The target is competence protein ComFB from Tissierellia, possibly a single domain of it. Its site is mostly helical, with hydrophobic side chains set among charged ones.

Target sequence: MELHNFMEKEVLNTIDRLLKDRPDICHCEKCRMDIAAIALNNLKPKYVVTEKGEAYIKVSELEVQFEVDILKEVIKAIEKVSKEPHHE

Starting antibody Fv: VH: EVQLVQSGAEVKKPGESLKISCKGSGYTITTNIIGWVRQMPGKGLEWMGIISIYYGTTRYSPSFQGQVTISADKSITTAYLQWSSLKASDTAMYYCARLEVGENGILVPLWGQGTLVTVSS VL: DIVMTQTPLSSPVTLGQPASISCRSSQSLENDDGYTELSWLQQRPGQPPRLLIYETSVRFSGVPDRFSGSGAGTDFTLKISRVEAEDVGVYYCMQLLKLPFTFGGGTKVEIK

Predicted starting complex, target first:
């Protein structure tokens, strides 16, 4: 039985999906993590308890509004990081 | 070029089933939220419902809940609108539209060409 | 549901003259970031809808600058500074703040 923030995985997946279409933006791990941190800090956490590796989040956490909220914060974070990148 | 391509016009009789499609194409498919909009002959636009193709979840407008089925096939980026038993009152133009998420909000920049469904005896 | 009310129902306009379309919502369309989720669509005869304005006042790409949007809260306006023949059609406001999304009843713009 584990407790974790479901949003972390979903934000990272969304970043990777959006950056595929943005070769002009740095894809390095540091920029990727900077984007994720900004987006996650502007989203409500969705803590879930897994039982034998299965998550309990269903209908309300996966509704269309959920995807819109994640996309909105990730897009804002990408634009912010792209203006002031911190490469390594 | 990003496009939404809908299936062709349909002529049906009351009681028949129907499934129409809306396929996304182009290299910039980053958002997989599709809405269906009805326009009855000579009438305005009505939002029927939306689907996240990525998650497979739907949200129906109340007047369409239970009247139609919205579904998707993620593997081919296609959304569907389906009736189990058509009525004459289902005669309308049906549009699909793709939601885009901008920095400050939602916009709906991309619309399919429409699918005319005619239901008559 | 958020009710969207458009006026007028029909707007006959002389070529080259302005047109103004009003849209009212039953509740504020302001989102948590302070932006308003109000769009304007144009539907020319026999064509699918086309996005003109989003976020109350932002023109979508390729939309001529004779189209402008304004408003706040529950009151919104679409203006066409000089109507051209290609502007004939039906115009809809649409709220994108809360599901279910809703349209206004439409305003027909025609040349008299």
């Amino acid at each position: 039985m584990e407790l974790h923030n479901f949003m972390e995985k979903e934000v990272l997946n969304t970043i990777d999906r959006l950056l595929k279409d943005r070769p002009d933006i740095c894809h390095c791990e540091k920029c990727r993590m900077d984007i994720a941190a900004i987006a996650l800090n502007n989203l409500k956490p969705k803590y879930v308890v897994t039982e034998k590796g299965e998550a309990y989040i269903k209908v309300s956490e996966l509704e269309v509004q959920f995807e819109v909220d994640i996309l909105k914060e990730v897009i804002k974070a990408i634009e912010k990081v792209s203006k002031e990148p911190h490469h390594e | 070029e990003v496009q939404l391509v809908q299936s062709g016009a349909e002529v049906k009789k009351p009681g028949e089933s129907l499934k129409i499609s809306c396929k996304g194409s182009g290299y910039t498919i980053t958002t997989n939220i599709i809405g269906w909009v009805r326009q009855m002959p000579g009438k305005g636009l009505e939002w029927m419902g939306i689907i996240s193709i990525y998650y497979g979840t739907t949200r129906y407008s109340p007047s369409f809940q239970g009247q139609v089925t919205i579904s998707a096939d993620k593997s081919i980026t296609t959304a569907y609108l389906q009736w189990s038993s058509l009525k004459a009152s289902d005669t309308a133009m049906y549009y699909c539209a793709r939601l885009e998420v901008g920095e400050n909000g939602i916009l709906v920049p991309l619309w399919g060409q429409g699918t005319l469904v005619t239901v008559s005896s | 549901d958020i009710v969207m009310t458009q006026t007028p129902l029909s707007s006959p306009v002389t070529l080259g003259q302005p047109a103004s379309i009003s849209c009212r919502s039953s509740q504020s369309l302001e989102n948590d970031d302070g932006y308003t989720e109000l769009s304007w669509l144009q539907q020319r005869p026999g064509q699918p809808p086309r996005l003109l304005i989003y976020e109350t006042s932002v023109r979508f790409s390729g939309v001529p600058d004779r189209f402008s949007g304004s408003g706040a809260g529950t009151d919104f306006t679409l203006k066409i500074s000089r109507v051209e023949a290609e502007d004939v059609g039906v115009y809809y406001c649409m709220q994108l703040l809360k599901l279910p999304f809703t349209f206004g009843g439409g305003t027909k713009v025609e040349i008299k």

All structures and binding effects here are computed predictions, not laboratory measurements. H: and L: mark the binder's heavy and light chains, and unprefixed residues belong to the target. Numbering is sequential along each chain, not by an antibody scheme.

Initially, the heavy chain covers Val64, Val68, Leu71 and Ile75, while acidic light-chain residues pair with Lys72 and Lys76. Each trial edits the template, meaning the best design so far.

Trial 1 makes two edits, H: tyrosine 27 to histidine and H: isoleucine 33 to arginine, and they lower predicted affinity. In the template's CDR-H1, H:Tyr27 has no lasting target contact, while H:Ile33 rests against Val64 and Glu67. The variant cannot be placed reliably, so its contacts are unknown. A charge beside Val64 may be costly despite the nearby Glu67, but neither edit is tested alone. The template stands.

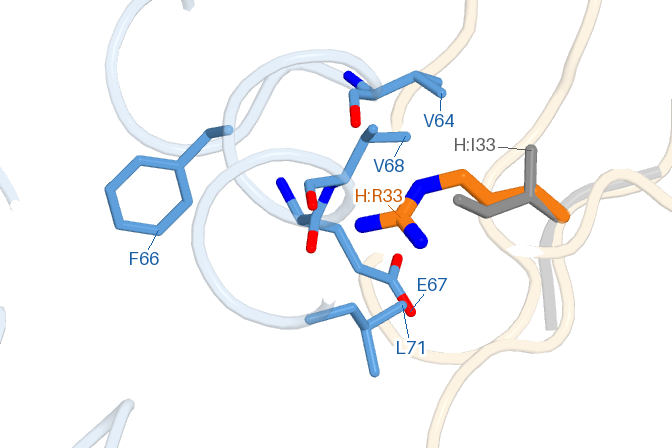
H: isoleucine 33 to arginine, overlaid on the template's pose near Val64, Glu67 and Val68, with the old side chain gray, the new orange and target residues blue. Dashes in these pictures mark polar contacts in a single prediction; the text goes by what most predictions agree on, which may be fewer bonds.

Trial 2 changes H: valine 101 to tryptophan and H: glycine 102 to aspartate. Predicted hold on the target: looser. H:Val101 in CDR-H3 nestles among Val68, Leu71, Lys72 and Ile75, and H:Gly102 grazes Lys72 and Ile75. Again no dependable pose emerges. Tryptophan may be too large for the space valine fills, though the aspartate could also contribute. Both edits are dropped.

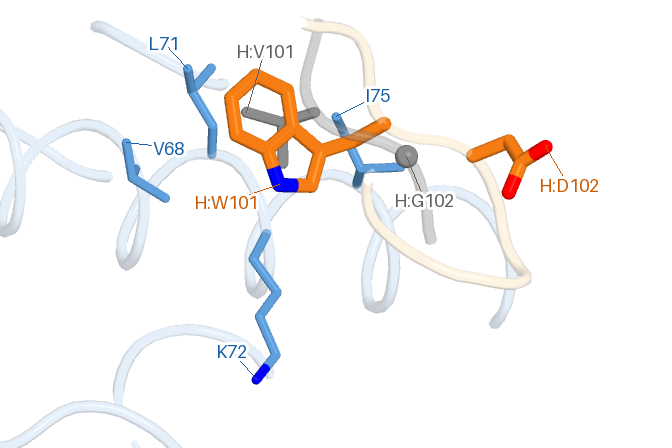
H: valine 101 to tryptophan and H: glycine 102 to aspartate, beside Val68, Leu71, Lys72 and Ile75.

Trial 3, H: glutamate 103 to alanine: predicted binding is up against the template. Both side chains lie against Lys76, but the glutamate forms no salt bridge there. Alanine plausibly keeps the contact without the cost of partly burying an unpaired carboxylate. The gain comes even though H:Val101 loses Ile75 and L:Glu37 loses its salt bridge to Lys72. This becomes the template.

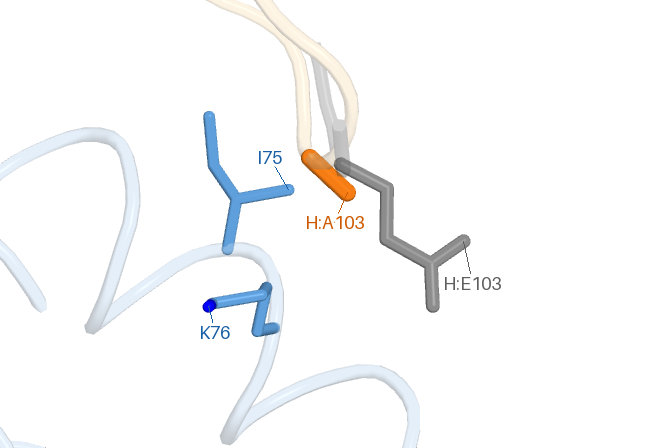
H: glutamate 103 to alanine, with Ile75 and Lys76.

Trial 4 brings H: threonine 30 to serine and H: isoleucine 33 to phenylalanine, which together raise modelled affinity. H:Thr30 leans on Leu18, whereas H:Ser30 meets Arg17 and hydrogen-bonds to it through its own backbone. H:Phe33 keeps isoleucine's contacts with Val64 and Glu67 and extends to Val68 and Leu71. Elsewhere, H:Thr57 reaches Val59 and L:Leu99 reaches Val64. The ring seems to cover the helix's hydrophobic face more fully, although its share cannot be separated from the serine's. Both edits carry forward.

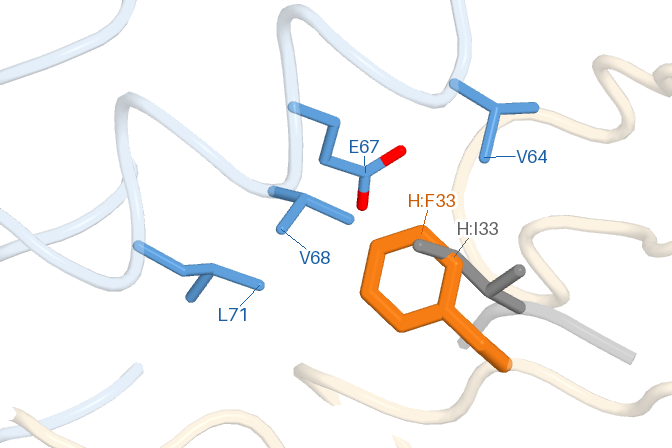
H: isoleucine 33 to phenylalanine, with Val64, Glu67, Val68 and Leu71.

Trial 5 changes H: tyrosine 54 to tryptophan and H: alanine 103 to tyrosine. Computed hold: looser. H:Trp54 in CDR-H2 lies against Arg17 as the tyrosine does, while H:Tyr103 leaves Lys76 for Ile75 and Glu79. H:Ile29 gains Thr14, Arg17 and Leu18, but H:Tyr55 loses its Glu10 hydrogen bond and Leu62 contact, and H:Thr57 loses Val59. The added bulk may shift CDR-H2 out of place. Neither edit is kept.

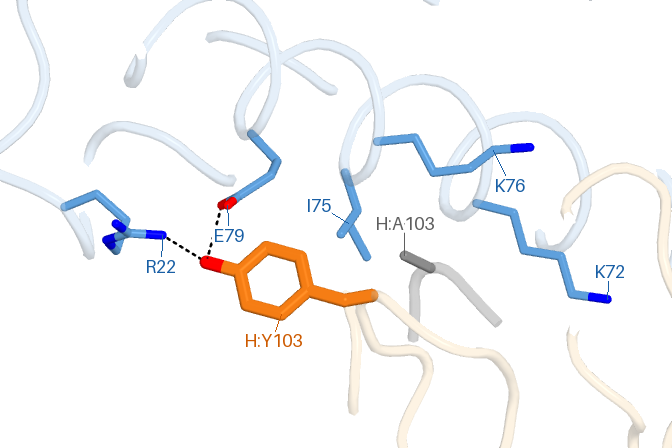
H: alanine 103 to tyrosine, near Ile75, Lys76 and Glu79.

Trial 6, L: lysine 98 to glutamine and L: phenylalanine 101 to tyrosine: predicted binding is about level with the template. Neither original CDR-L3 residue engages the target steadily. Afterwards L:Gln98 only brushes Gln65, and L:Tyr101 still has no partner. Contact with Val59 passes from H:Thr57 to H:Tyr55, and H:Val101 regains Ile75. The edited positions appear peripheral, and the template stays.

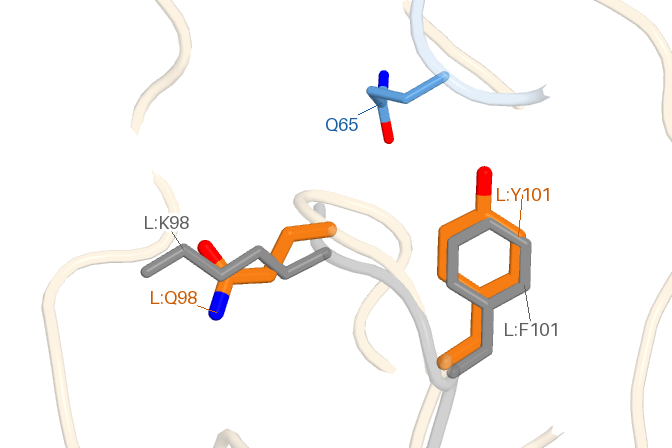
L: lysine 98 to glutamine and L: phenylalanine 101 to tyrosine, with Gln65.

Trial 7 combines H: asparagine 32 to serine with H: glycine 102 to threonine, and expected affinity rises. Neither H:Asn32 nor H:Ser32 holds a target contact, and H:Thr102 skims Lys72 and Ile75 just as glycine does. H:Thr57 slips from Val59. The contacts do not explain the gain, though replacing a flexible glycine might steady CDR-H3. Both edits enter the template.

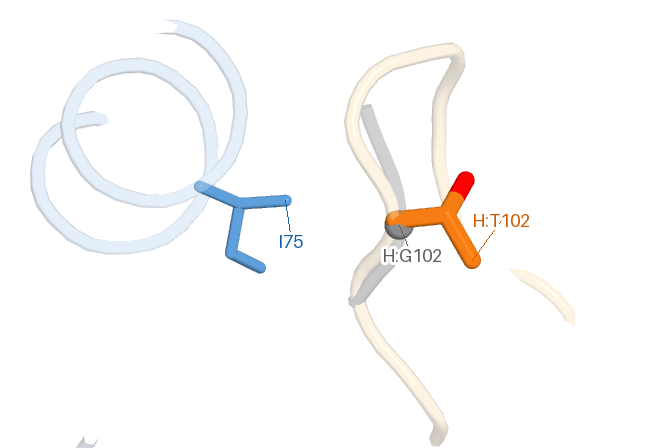
H: glycine 102 to threonine, beside Ile75.

Trial 8 changes H: tyrosine 54 to glutamine, H: threonine 57 to glutamate, L: asparagine 31 to glutamine and L: aspartate 33 to tyrosine. Predicted hold: far looser. L:Asp33 in CDR-L1 forms salt bridges with Lys72 and Lys76, which L:Tyr33 gives up for a hydrogen bond to Asn42. L:Gln31 turns a faint Lys72 contact into a hydrogen bond, H:Gln54 stays on Arg17, and H:Glu57 remains marginal. Hydrogen bonds from H:Thr28 to Asp21 and H:Tyr55 to Glu10 also disappear. Losing the charge pairing is a likely cause, but the edits are confounded. All are discarded.

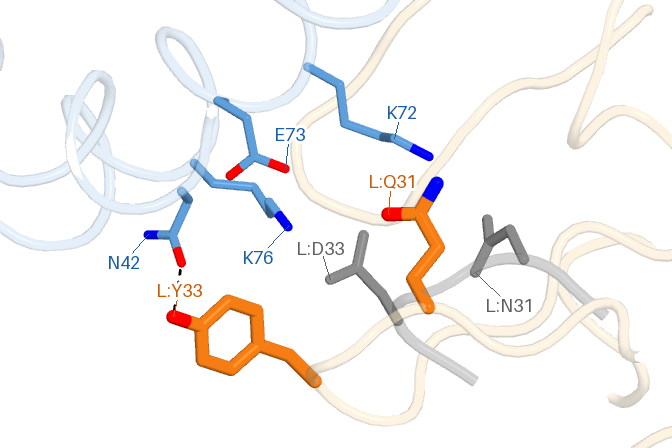
L: aspartate 33 to tyrosine and L: asparagine 31 to glutamine, with Asn42, Lys72, Glu73 and Lys76.

Trial 9, L: lysine 98 to glutamine alone: computed binding is roughly flat. Glutamine again just reaches Gln65, where lysine has no steady contact. Hydrogen bonds from H:Thr28 to Asp21 and H:Tyr55 to Arg17 drop out without evident cost. The charge at this position seems to matter little, and the template is unchanged.

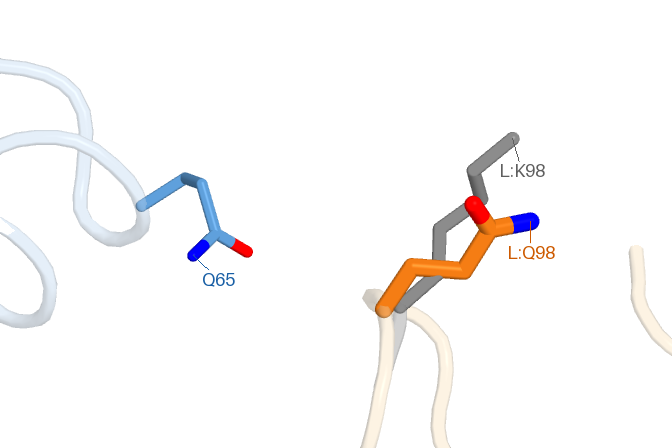
L: lysine 98 to glutamine, near Gln65.

Trial 10 pairs H: glycine 105 to alanine with H: isoleucine 106 to phenylalanine, and this lowers predicted affinity. H:Ala105 has the same glancing contact with Lys72 as glycine, and H:Phe106 sits on Val68 as isoleucine does. The contacts give no reason for the loss. The ring or the added methyl may strain CDR-H3 without reaching any new partner. Both are left behind.

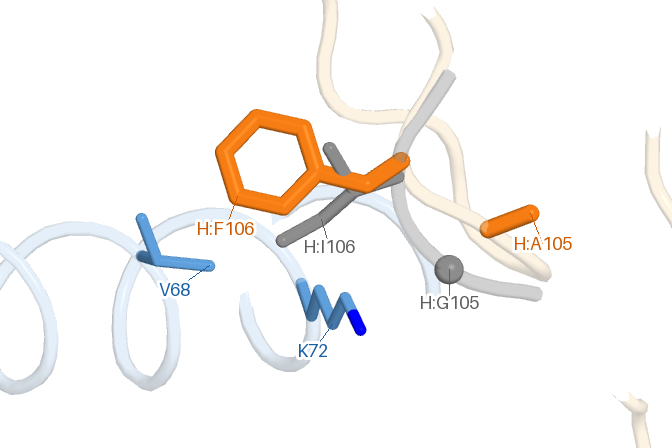
H: isoleucine 106 to phenylalanine and H: glycine 105 to alanine, with Val68 and Lys72.

Trial 11 changes H: isoleucine 106 to leucine and L: asparagine 31 to aspartate. Modelled hold: about the same. Leucine preserves the aliphatic contact with Val68. L:Asp31 forms a salt bridge to Lys72, which asparagine only grazes, but L:Asp33 loses its own bridge to that lysine. The second acid thus seems merely to take over an existing pairing. Heavy-chain hydrogen bonds to Asp21 and Arg17 also lapse. The template stands.

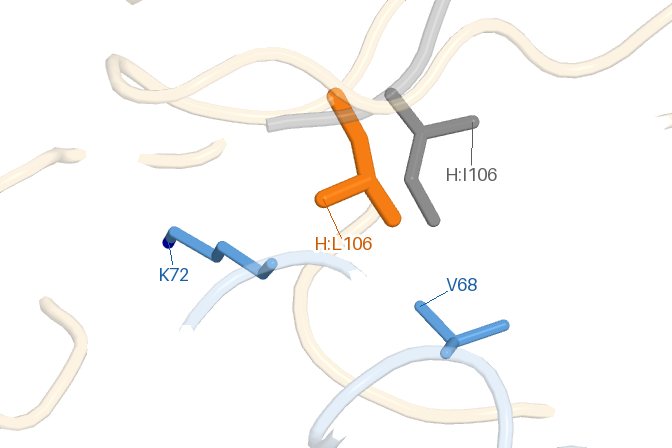
H: isoleucine 106 to leucine, with Val68 and Lys72.

Trial 12 introduces H: threonine 28 to serine, H: threonine 31 to asparagine, L: glutamate 37 to aspartate and L: threonine 56 to alanine. Together they raise predicted affinity. H:Ser28 retains the hydrogen bond to Asp21, while H:Asn31 sits more lightly on Leu18 and Leu71 than threonine does. Neither light-chain position has a steady contact before or after. H:Thr57 now meets Ser60 and hydrogen-bonds to the Leu62 backbone, as L:Leu99 leaves Val64. Better seating of CDR-H2 may be responsible, but no single edit can be credited. All are kept.

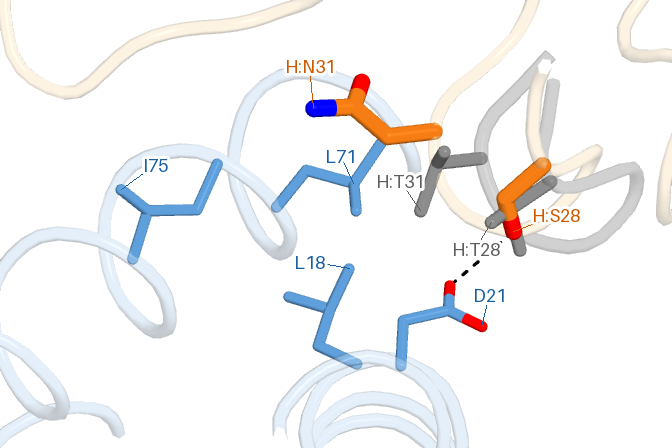
H: threonine 31 to asparagine and H: threonine 28 to serine, with Leu18, Asp21, Leu71 and Ile75.

Trial 13, H: isoleucine 50 to tryptophan: expected binding is essentially level with the template. Isoleucine touches Val64, and the larger indole spans Val64 and Val68, while H:Thr57 loses Ser60. There appears to be room for a ring, but little profit in it, perhaps because other side chains already cover Val68. H:Ile50 stays.

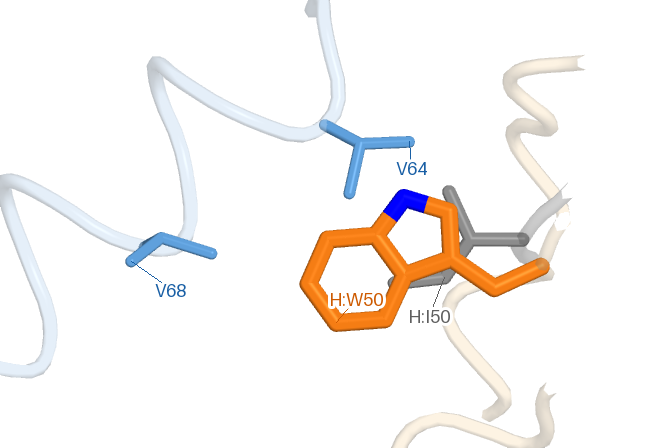
H: isoleucine 50 to tryptophan, with Val64 and Val68.

Trial 14 changes H: serine 28 to arginine, H: tyrosine 54 to alanine, H: valine 101 to leucine and L: asparagine 31 to aspartate. Predicted hold: much looser. H:Arg28 turns the Asp21 hydrogen bond into a salt bridge, L:Asp31 bridges to Lys72, and L:Leu99 gains Val64 and Gln65. However, H:Ala54 scarcely reaches Arg17, H:Ser30 loses Arg17 and Asp21, and H:Leu101 keeps Val68 and Leu71 but not Lys72 or Ile75. The new charge pairs apparently cannot repay the lost fit, whichever edit causes it. None is retained.

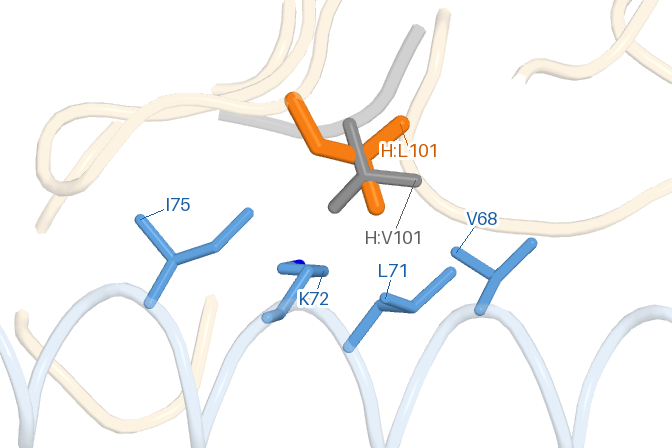
H: valine 101 to leucine, among Val68, Leu71, Lys72 and Ile75.

Trial 15 makes one edit, H: valine 101 to lysine, and it lowers computed affinity. Lysine still touches Val68, Leu71 and Lys72 but misses Ile75, and both H:Ile50 and H:Arg59 come away from Val64. A long, positive side chain probably suits this hydrophobic spot beside Lys72 less well than compact valine. The template keeps H:Val101.

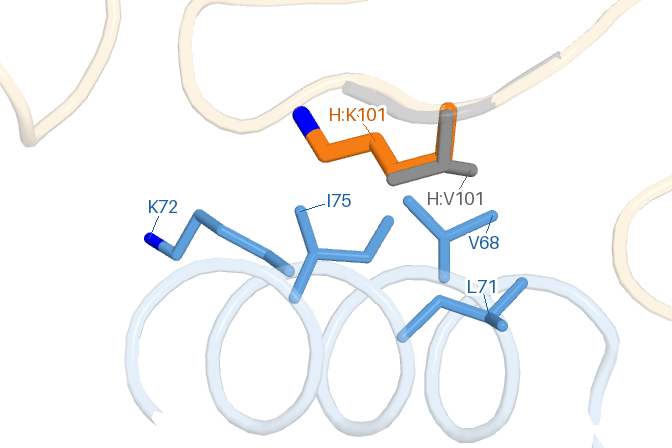
H: valine 101 to lysine, among Val68, Leu71, Lys72 and Ile75.

The best design comes from trial 12 and also carries the edits of trials 3, 4 and 7. It is predicted to bind far better than the start, with moderate confidence in the modelled interface.

Final sequence: VH: EVQLVQSGAEVKKPGESLKISCKGSGYSISNSFIGWVRQMPGKGLEWMGIISIYYGTTRYSPSFQGQVTISADKSITTAYLQWSSLKASDTAMYYCARLEVTANGILVPLWGQGTLVTVSS VL: DIVMTQTPLSSPVTLGQPASISCRSSQSLENDDGYTDLSWLQQRPGQPPRLLIYEASVRFSGVPDRFSGSGAGTDFTLKISRVEAEDVGVYYCMQLLKLPFTFGGGTKVEIK

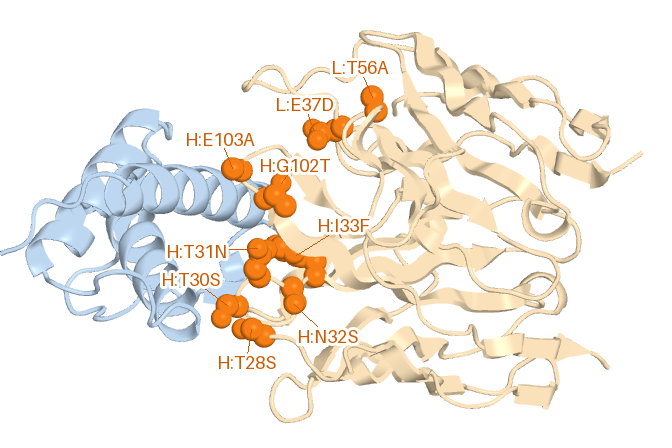
The final complex, with the target pale blue, the binder pale orange and side chains that differ from the start as orange spheres.

The predictions favor close-fitting hydrophobic cover from Val64 to Ile75: an aromatic at H:33, compact valine at H:101 and an aliphatic residue at H:106, with isoleucine sufficient at H:50. Around this core they favor small hydroxyl residues at H:28 and H:30 facing Asp21 and Arg17, tyrosines at H:54 and H:55 by Arg17 and Glu10, and hydrogen bonds from H:Ser52 to Glu67 and H:Thr57 to the Leu62 backbone. Near Lys72 and Lys76, the preferred design has aspartate at L:33 and a small, neutral residue at H:103.

They argue against lysine at H:101 and glutamate at H:103. Less certainly, because those edits come in groups, they disfavor arginine at H:33, extra bulk at H:101, H:103 or H:106, and replacing H:Tyr54 or L:Asp33.